# Swapping residues in a nanobody against a PknH-like protein

Our target is a PknH-like extracellular domain-containing protein from Mycobacteriaceae: MTVAALTSGCDAVSSKSYGVSDPLTPEQSKTQVVDAAREIVQTLKLDTSAVVFRRSSCNDQHEAPFRGVVRIKYPLASSFEASGSEVEQMVQQLKSNGWGENTDFKTHASSLAKNQVVAVFNPQAKGTVNRSIELYGECRDVTTTKDSAGTTEHVDLG

Our starting nanobody, numbered sequentially like the target rather than by an antibody scheme: QVQLQESGGGLVQAGGSLRLSCAASGSTISTYYMGWYRQAPGKEREFVAAILINGPGNYRDSVKGRFTISRDNAKNTVYLQMNSLKPEDTAVYYCAAFKLSGPSSKMYWGQGTQVTVSS

The predicted pose of the binder on its target:
């Protein structure tokens, strides 16, 4: 719980909206996307080959704010056509489990959102050895810098 | 595409104050992440302050308590109030903005305004 939660809505005008915009710690930003990844893998019963986490700047200058990003790697389908059908089924199953339409995150790929996390279903591409789902957290980590972001790390979803 | 124009820089004695303004045009700033960055000669550009969408200002440690970022959406303008200025604050100050979207959002920059703090 951040100090911002304790500075509560004495003012009815803004308190409920502004609590959502408070900064997240780097650890909270990680937990946000790791928890979402765990839910997706469990709901879909995905046979993952790897789950990896990184911190990523939300802008093209590698400046704050940062967000957590998880990539869930899972096996190729038998064909591009089969991959498309599988993703449609996964999307419907996630929608049945509280994921909704993504309205604000710009992507050409199929995508869903829940609890401010966006899931992007990267299409199967020629020459790759896995498919992936990428989970993008909120851009609320103002503490991480390009020097402190670290590298990609393996995640054990348990 | 947003365009940004800074003003309010200048020469000031240590302990003094300045207020920088960043006027935006081409888009309304109410949905943009807005920030101030600075670059001293021979140094890398560094984060100074940012204001999250609907959130409080956030600051690098060395300016906390001295600098205040604010926005006025009606004037499409962001401010940086700089108090208790030190010679170490001497730099070109840049306003920057991006709209939170996609995997990597383009950052837009102003031209910069010089702040010089004499001892």
């Amino acid at each position: 719980m951040t100090v911002a939660a304790l500075t509560s809505g004495c003012d009815a005008v803004s308190s409920k909206s502004y609590g959502v915009s408070d900064p997240l710690t780097p650890e909270q930003s990680k937990t946000q996307v790791v928890d979402a990844a765990r839910e997706i893998v469990q709901t879909l019963k995905l046979d993952t080959s790897a789950v990896v986490f990184r911190r990523s700047s939300c802008n093209d200058q590698h400046e704050a704010p940062f967000r957590g990003v998880v990539r869930i790697k899972y096996p190729l389908a038998s064909s591009f056509e089969a991959s498309g059908s599988e993703v449609e089924q996964m999307v419907q199953q996630l929608k049945s489990n509280g994921w909704g339409e993504n309205t604000d995150f710009k992507t050409h790929a199929s995508s869903l959102a829940k609890n401010q996390v966006v899931a992007v279903f990267n299409p199967q591409a020629k020459g790759t050895v896995n498919r992936s789902i990428e989970l993008y957290g909120e851009c609320r980590d103002v503490t991480t810098t390009k020097d402190s972001a670290g590298t990609t790390e393996h995640v054990d979803l348990g | 595409q947003v365009q940004l124009q800074e003003s309010g820089g200048g020469l000031v004695q240590a302990g003094g104050s300045l207020r920088l303004s960043c006027a935006a045009s081409g888009s309304t700033i109410s949905t943009y992440y807005m920030g101030w960055y600075r670059q001293a000669p021979g140094k890398e550009r560094e984060f100074v302050a940012a204001i999250l969408i609907n959130g409080p200002g956030n600051y690098r440690d060395s300016v906390k308590g001295r600098f205040t970022i604010s926005r006025d959406n009606a004037k499409n303008t962001v401010y940086l109030q700089m108090n208790s200025l030190k010679p170490e604050d001497t730099a070109v100050y840049y306003c920057a903005a991006f709209k939170l979207s996609g995997p990597s959002s383009k950052m837009y920059w102003g031209q910069g305004t010089q702040v010089t703090v004499s001892s």

Every structure here, and every verdict on whether a swap strengthens, weakens or maintains binding, comes from computation rather than measurement.

## Trial 1: Y33R and N54G

We begin with Y33R and N54G, which together are predicted to be strongly deleterious. In the parent sequence, Y33 in CDR1 rests against target P65, and the backbone of N54 in CDR2 hydrogen-bonds to target S21. Aromatic rings sit well on proline, so arginine may be a poor substitute, but the variant cannot be placed reliably enough to tell.

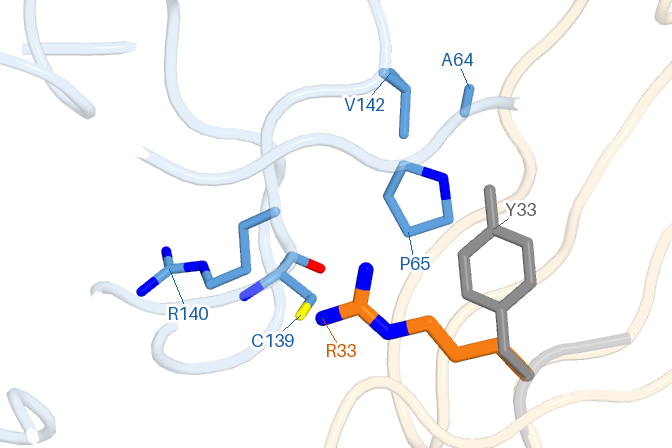
Y33R laid onto the parent's pose, with the old side chain gray, the new one orange, and target P65, C139 and R140 among the blue residues. Dashes in these pictures mark polar contacts in a single prediction; the description keeps to bonds found in a majority of the models.

## Trial 2: N54R and S105D

Pairing N54R with S105D underperforms in silico. Both original residues work through their backbones, N54 bonding to target S21 and S105, in CDR3, to target C58 and D60. The new contacts are uncertain, though an aspartate might be repelled by target D60.

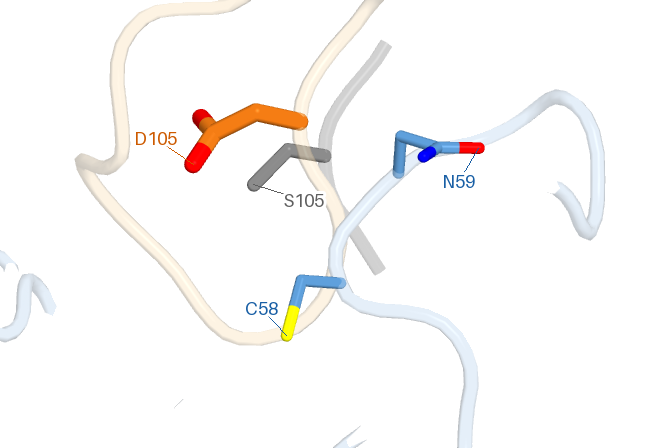
S105D with target C58 and N59.

## Trial 3: N58D and S101T

N58D with S101T is expected to hurt badly. Binder N58 in CDR2 lies against target V142, and S101 in CDR3 against target K106. A charge beside valine could be costly to bury, but we have no dependable pose and cannot separate the swaps.

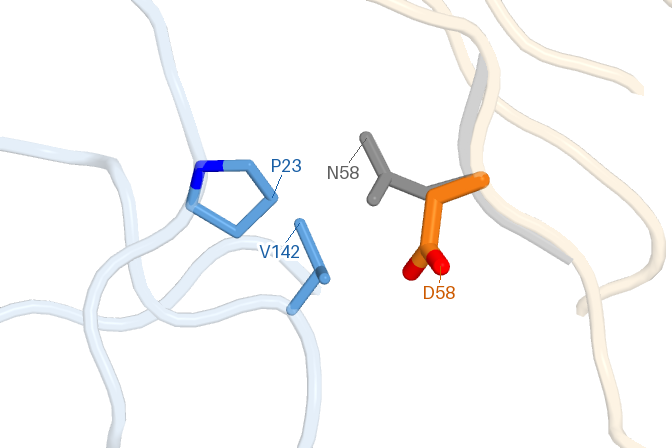
N58D laid onto the parent's pose, with target P23 and V142.

## Trial 4: M107F

M107F, on its own, is far inferior by the score. This CDR3 methionine fits against target N59 and Q61 while its backbone bonds to target D60. No convincing complex emerges with phenylalanine, perhaps because a rigid ring cannot follow a surface that suits a flexible chain.

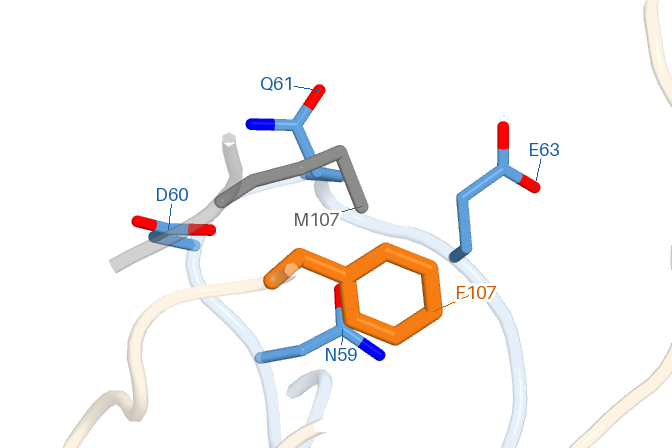
M107F with target N59, D60, Q61 and E63.

## Trial 5: G102S and S105Y

G102S and S105Y, both in CDR3, greatly underperform in silico. The backbone of binder G102 normally bonds to target R67, and that of S105 to target C58 and D60. Tyrosine's bulk might disturb this close approach, although the variant's placement is unresolved.

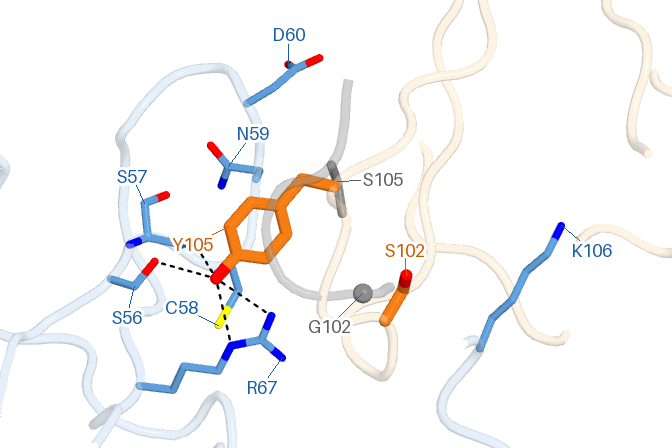
G102S and S105Y with target C58, N59, D60, R67 and K106.

## Trial 6: L52K and S105V

Now take L52K with S105V, predicted to be highly deleterious. Binder L52 in CDR2 covers target S21 and P23, where lysine would bring a charge. Branched valine might strain the backbone bonds of binder S105. Without a trustworthy pose, both ideas remain guesses.

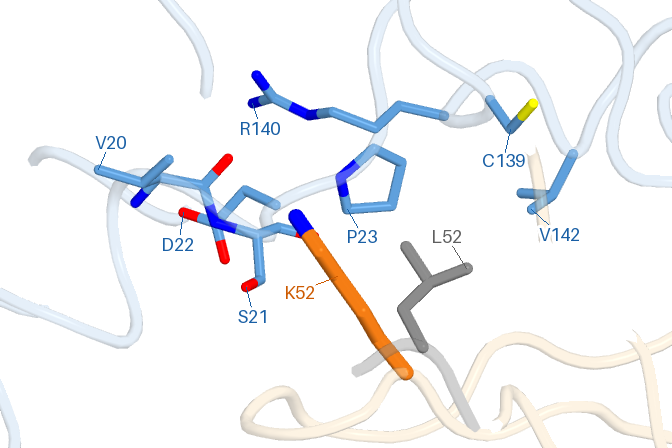
L52K laid onto the parent's pose, with target S21, D22, P23 and R140.

## Trial 7: Y33R and F98L

Combining Y33R with F98L is expected to hurt a great deal. Both binder rings touch target P65, and F98 in CDR3 also meets target C58 and N59. We cannot locate the replacements, but removing both aromatic partners of that proline is a plausible cost.

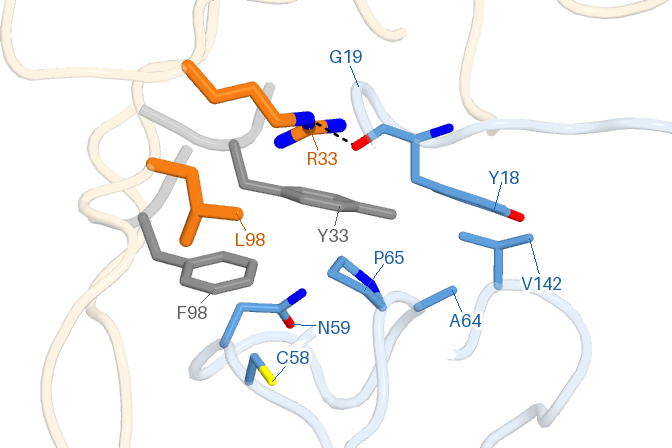
Y33R and F98L with target C58, N59, A64 and P65.

## Trial 8: K106V

K106V, in the binder's CDR3, is inferior by the score. The lysine only grazes target D60, and the valine variant has no reliable pose, so contacts explain little. Possibly the positive charge suits this acidic loop even at a distance.

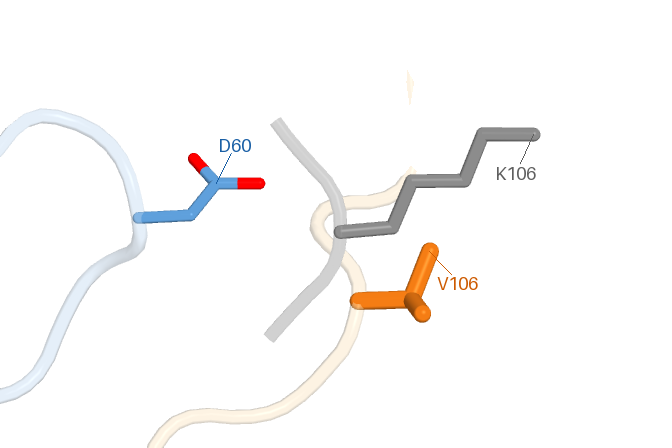
Binder K106V with target D60.

## Trial 9: G55P

G55P in CDR2 is predicted to be roughly neutral. Glycine brushes target S21, while proline makes no lasting contact. The nanobody shifts: its L52 leaves target P23 and its N58 leaves target V142, while its F47, K106 and W109 pick up target V142, D60 and E63, respectively. These changes may cancel out. The starting nanobody is still our parent sequence.

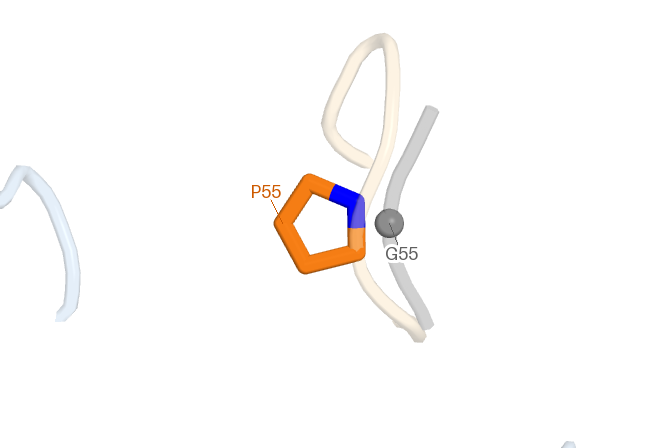
G55P, with the old binder laid onto the new pose and no target residue near enough to draw.

## Trial 10: S101D

S101D outperforms the parent sequence in silico. Serine simply rests against target K106. Aspartate keeps that contact and adds a salt bridge and a backbone-to-backbone hydrogen bond with the same lysine, so charge pairing is a likely reason. Elsewhere, binder S104 bonds to the backbone of target N59 and binder M107 reaches target E63, while binder P103 loses its bond to target R67. We carry S101D forward.

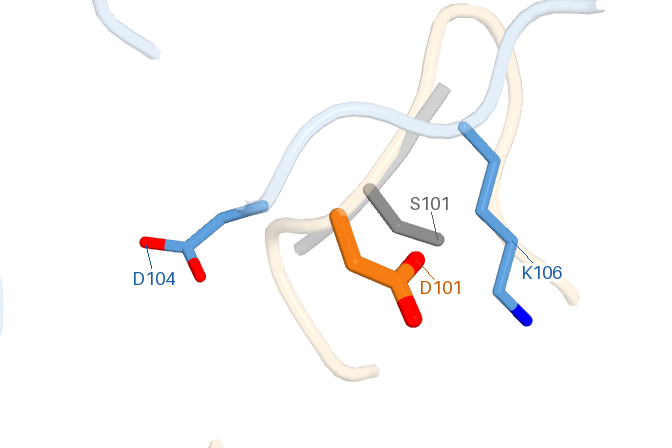
S101D with target D104 and K106.

## Trial 11: S104D

S104D is predicted to be severely deleterious. In the new parent sequence, this CDR3 serine hydrogen-bonds to the backbone of target N59. Aspartate's position is uncertain, but it cannot donate a hydrogen bond as a hydroxyl can, and target D60 may repel it.

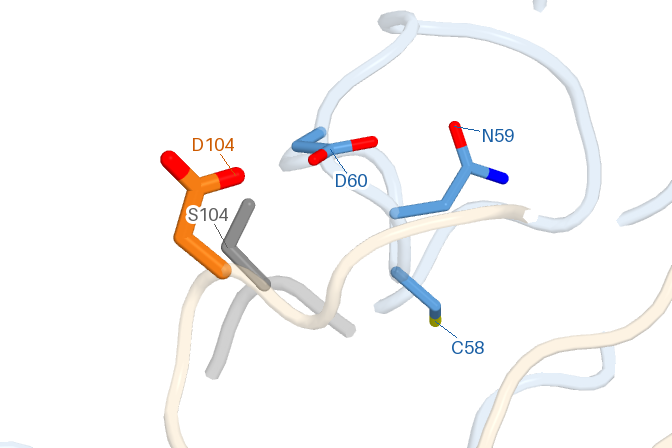
S104D with target C58, N59 and D60.

## Trial 12: G102S

G102S, this time alone, is expected to hurt. Glycine's backbone bond to target R67 disappears, and serine only skims target R67 and F105. Binder D101 also stops packing against target K106. Serine seems to unsettle the loop while offering little in return.

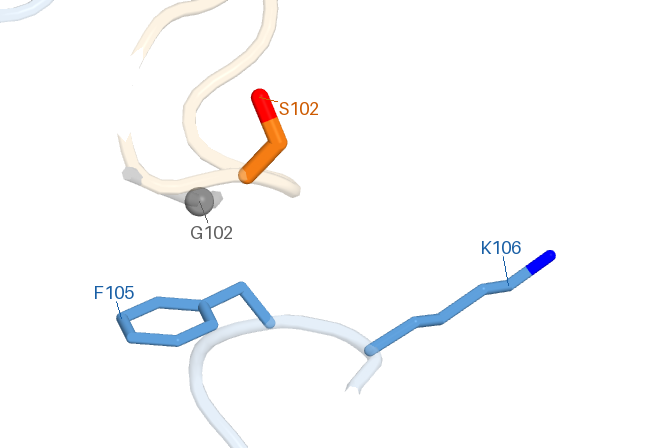
G102S with target F105 and K106.

## Trial 13: Y33I and P56A

Y33I with P56A underperforms by a wide margin in silico. The binder moves, and position 33 trades its seat on target P65 for a glancing contact with target G19. In CDR2, P56 lightly touches target S21 and D22, whereas alanine finds no steady partner. The lost ring looks the likelier cause, though neither swap is tested alone.

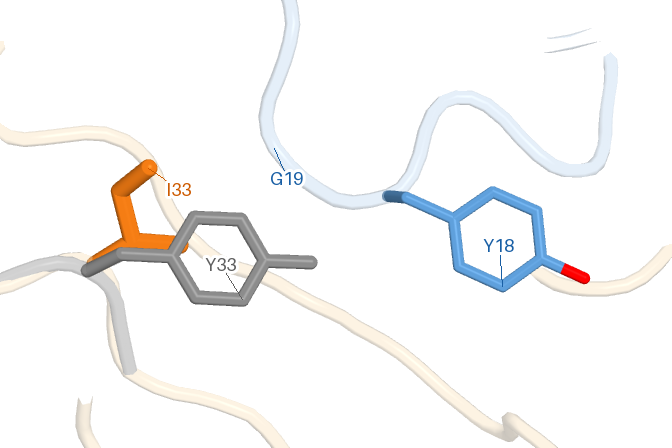
Y33I with target Y18 and G19, the old binder laid onto the new pose.

## Trial 14: F98Y and G102N

F98Y plus G102N is markedly inferior by the score. Tyrosine adds a hydroxyl where binder F98 fits against target C58, N59 and P65. Asparagine adds a polar side chain where glycine's backbone bonds to target R67. Either could interfere, but the modelled complex is too uncertain to show how.

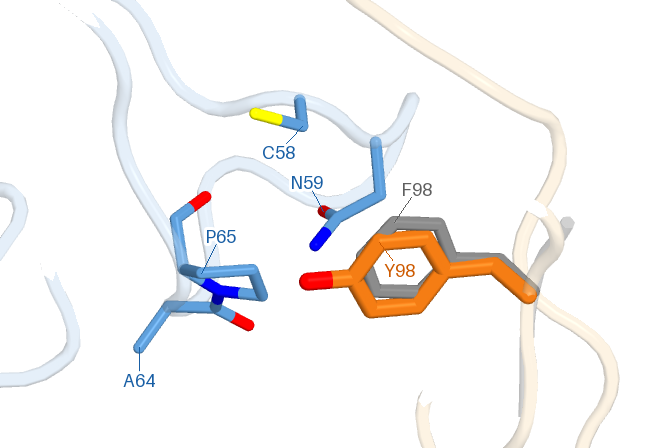
F98Y laid onto the parent's pose, with target C58, N59, A64 and P65.

## Trial 15: Y33D and S104Y

Together, Y33D and S104Y are expected to hurt severely. The first removes the ring from target P65, and the second puts a large ring where a small serine bonds to target N59. No clear pose results, so lost packing and crowding are only inferences.

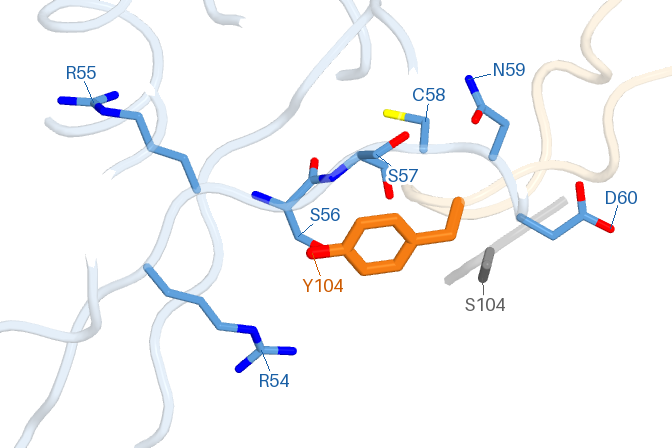
S104Y laid onto the parent's pose, with target residues R54 through D60.

## Trial 16: N58L and G102I

N58L with G102I is predicted to be beneficial. Leucine retains asparagine's contacts with target P23 and V142 and adds target R140. Isoleucine gives up glycine's bond to target R67, pairs its backbone with that of target K106, and nestles against target T107, V118 and Y136.

The pose shifts as well. The backbones of binder D101 and P103 now bond to target R67, and binder L100 takes over target F105 from P103. Binder D101 loses its backbone bond to target K106, and binder S104 its bond to target N59.

Added hydrophobic packing plausibly explains the gain, with isoleucine reaching a surface that serine does not, but we cannot credit either swap alone. We keep both.

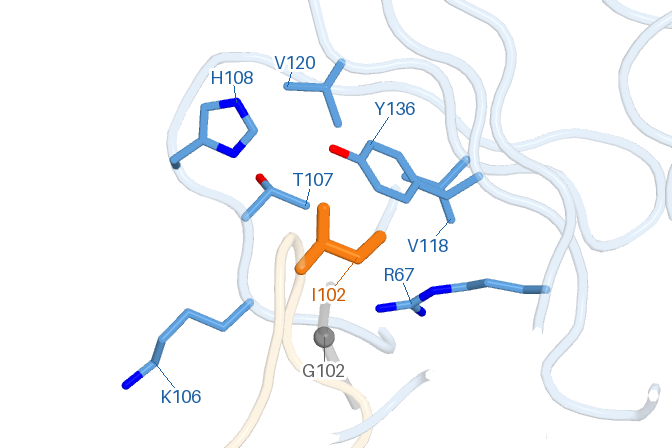
G102I with target R67, K106, T107, V118 and Y136.

## S101D, N58L and G102I together

The best design overall carries these three swaps. It is far superior to the start by the score, and its interface is predicted with moderate confidence.

Its sequence: QVQLQESGGGLVQAGGSLRLSCAASGSTISTYYMGWYRQAPGKEREFVAAILINGPGLYRDSVKGRFTISRDNAKNTVYLQMNSLKPEDTAVYYCAAFKLDIPSSKMYWGQGTQVTVSS

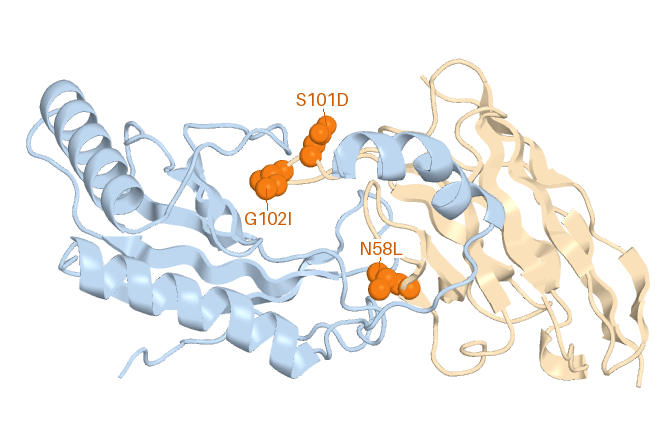
The whole complex, target pale blue and binder pale orange, with the side chains of N58L, S101D and G102I as orange spheres.

So what does this target want? The predictions favor an interface carried largely by CDR3, with backbone hydrogen bonds to target D60, R67 and K106. They favor aspartate at binder position 101 beside target K106, although the salt bridge seen when it is introduced is not evident in the final model. They also favor, as a pair, hydrophobic side chains at binder position 58, against target P23 and V142, and position 102, against target V118 and Y136.

Around these, the preferred designs keep aromatic Y33 and F98 on target P65, flexible M107 and positive K106 by the target's acidic loop, and small serines at 104 and 105. Framework Y37, E44, F47 and W109 also contact the target, but are never varied.

The predictions disfavor serine at binder position 102, aspartate at 104, valine at 106 and phenylalanine at 107. Replacing binder Y33, F98 or S105 also looks risky, though that evidence comes only from paired swaps.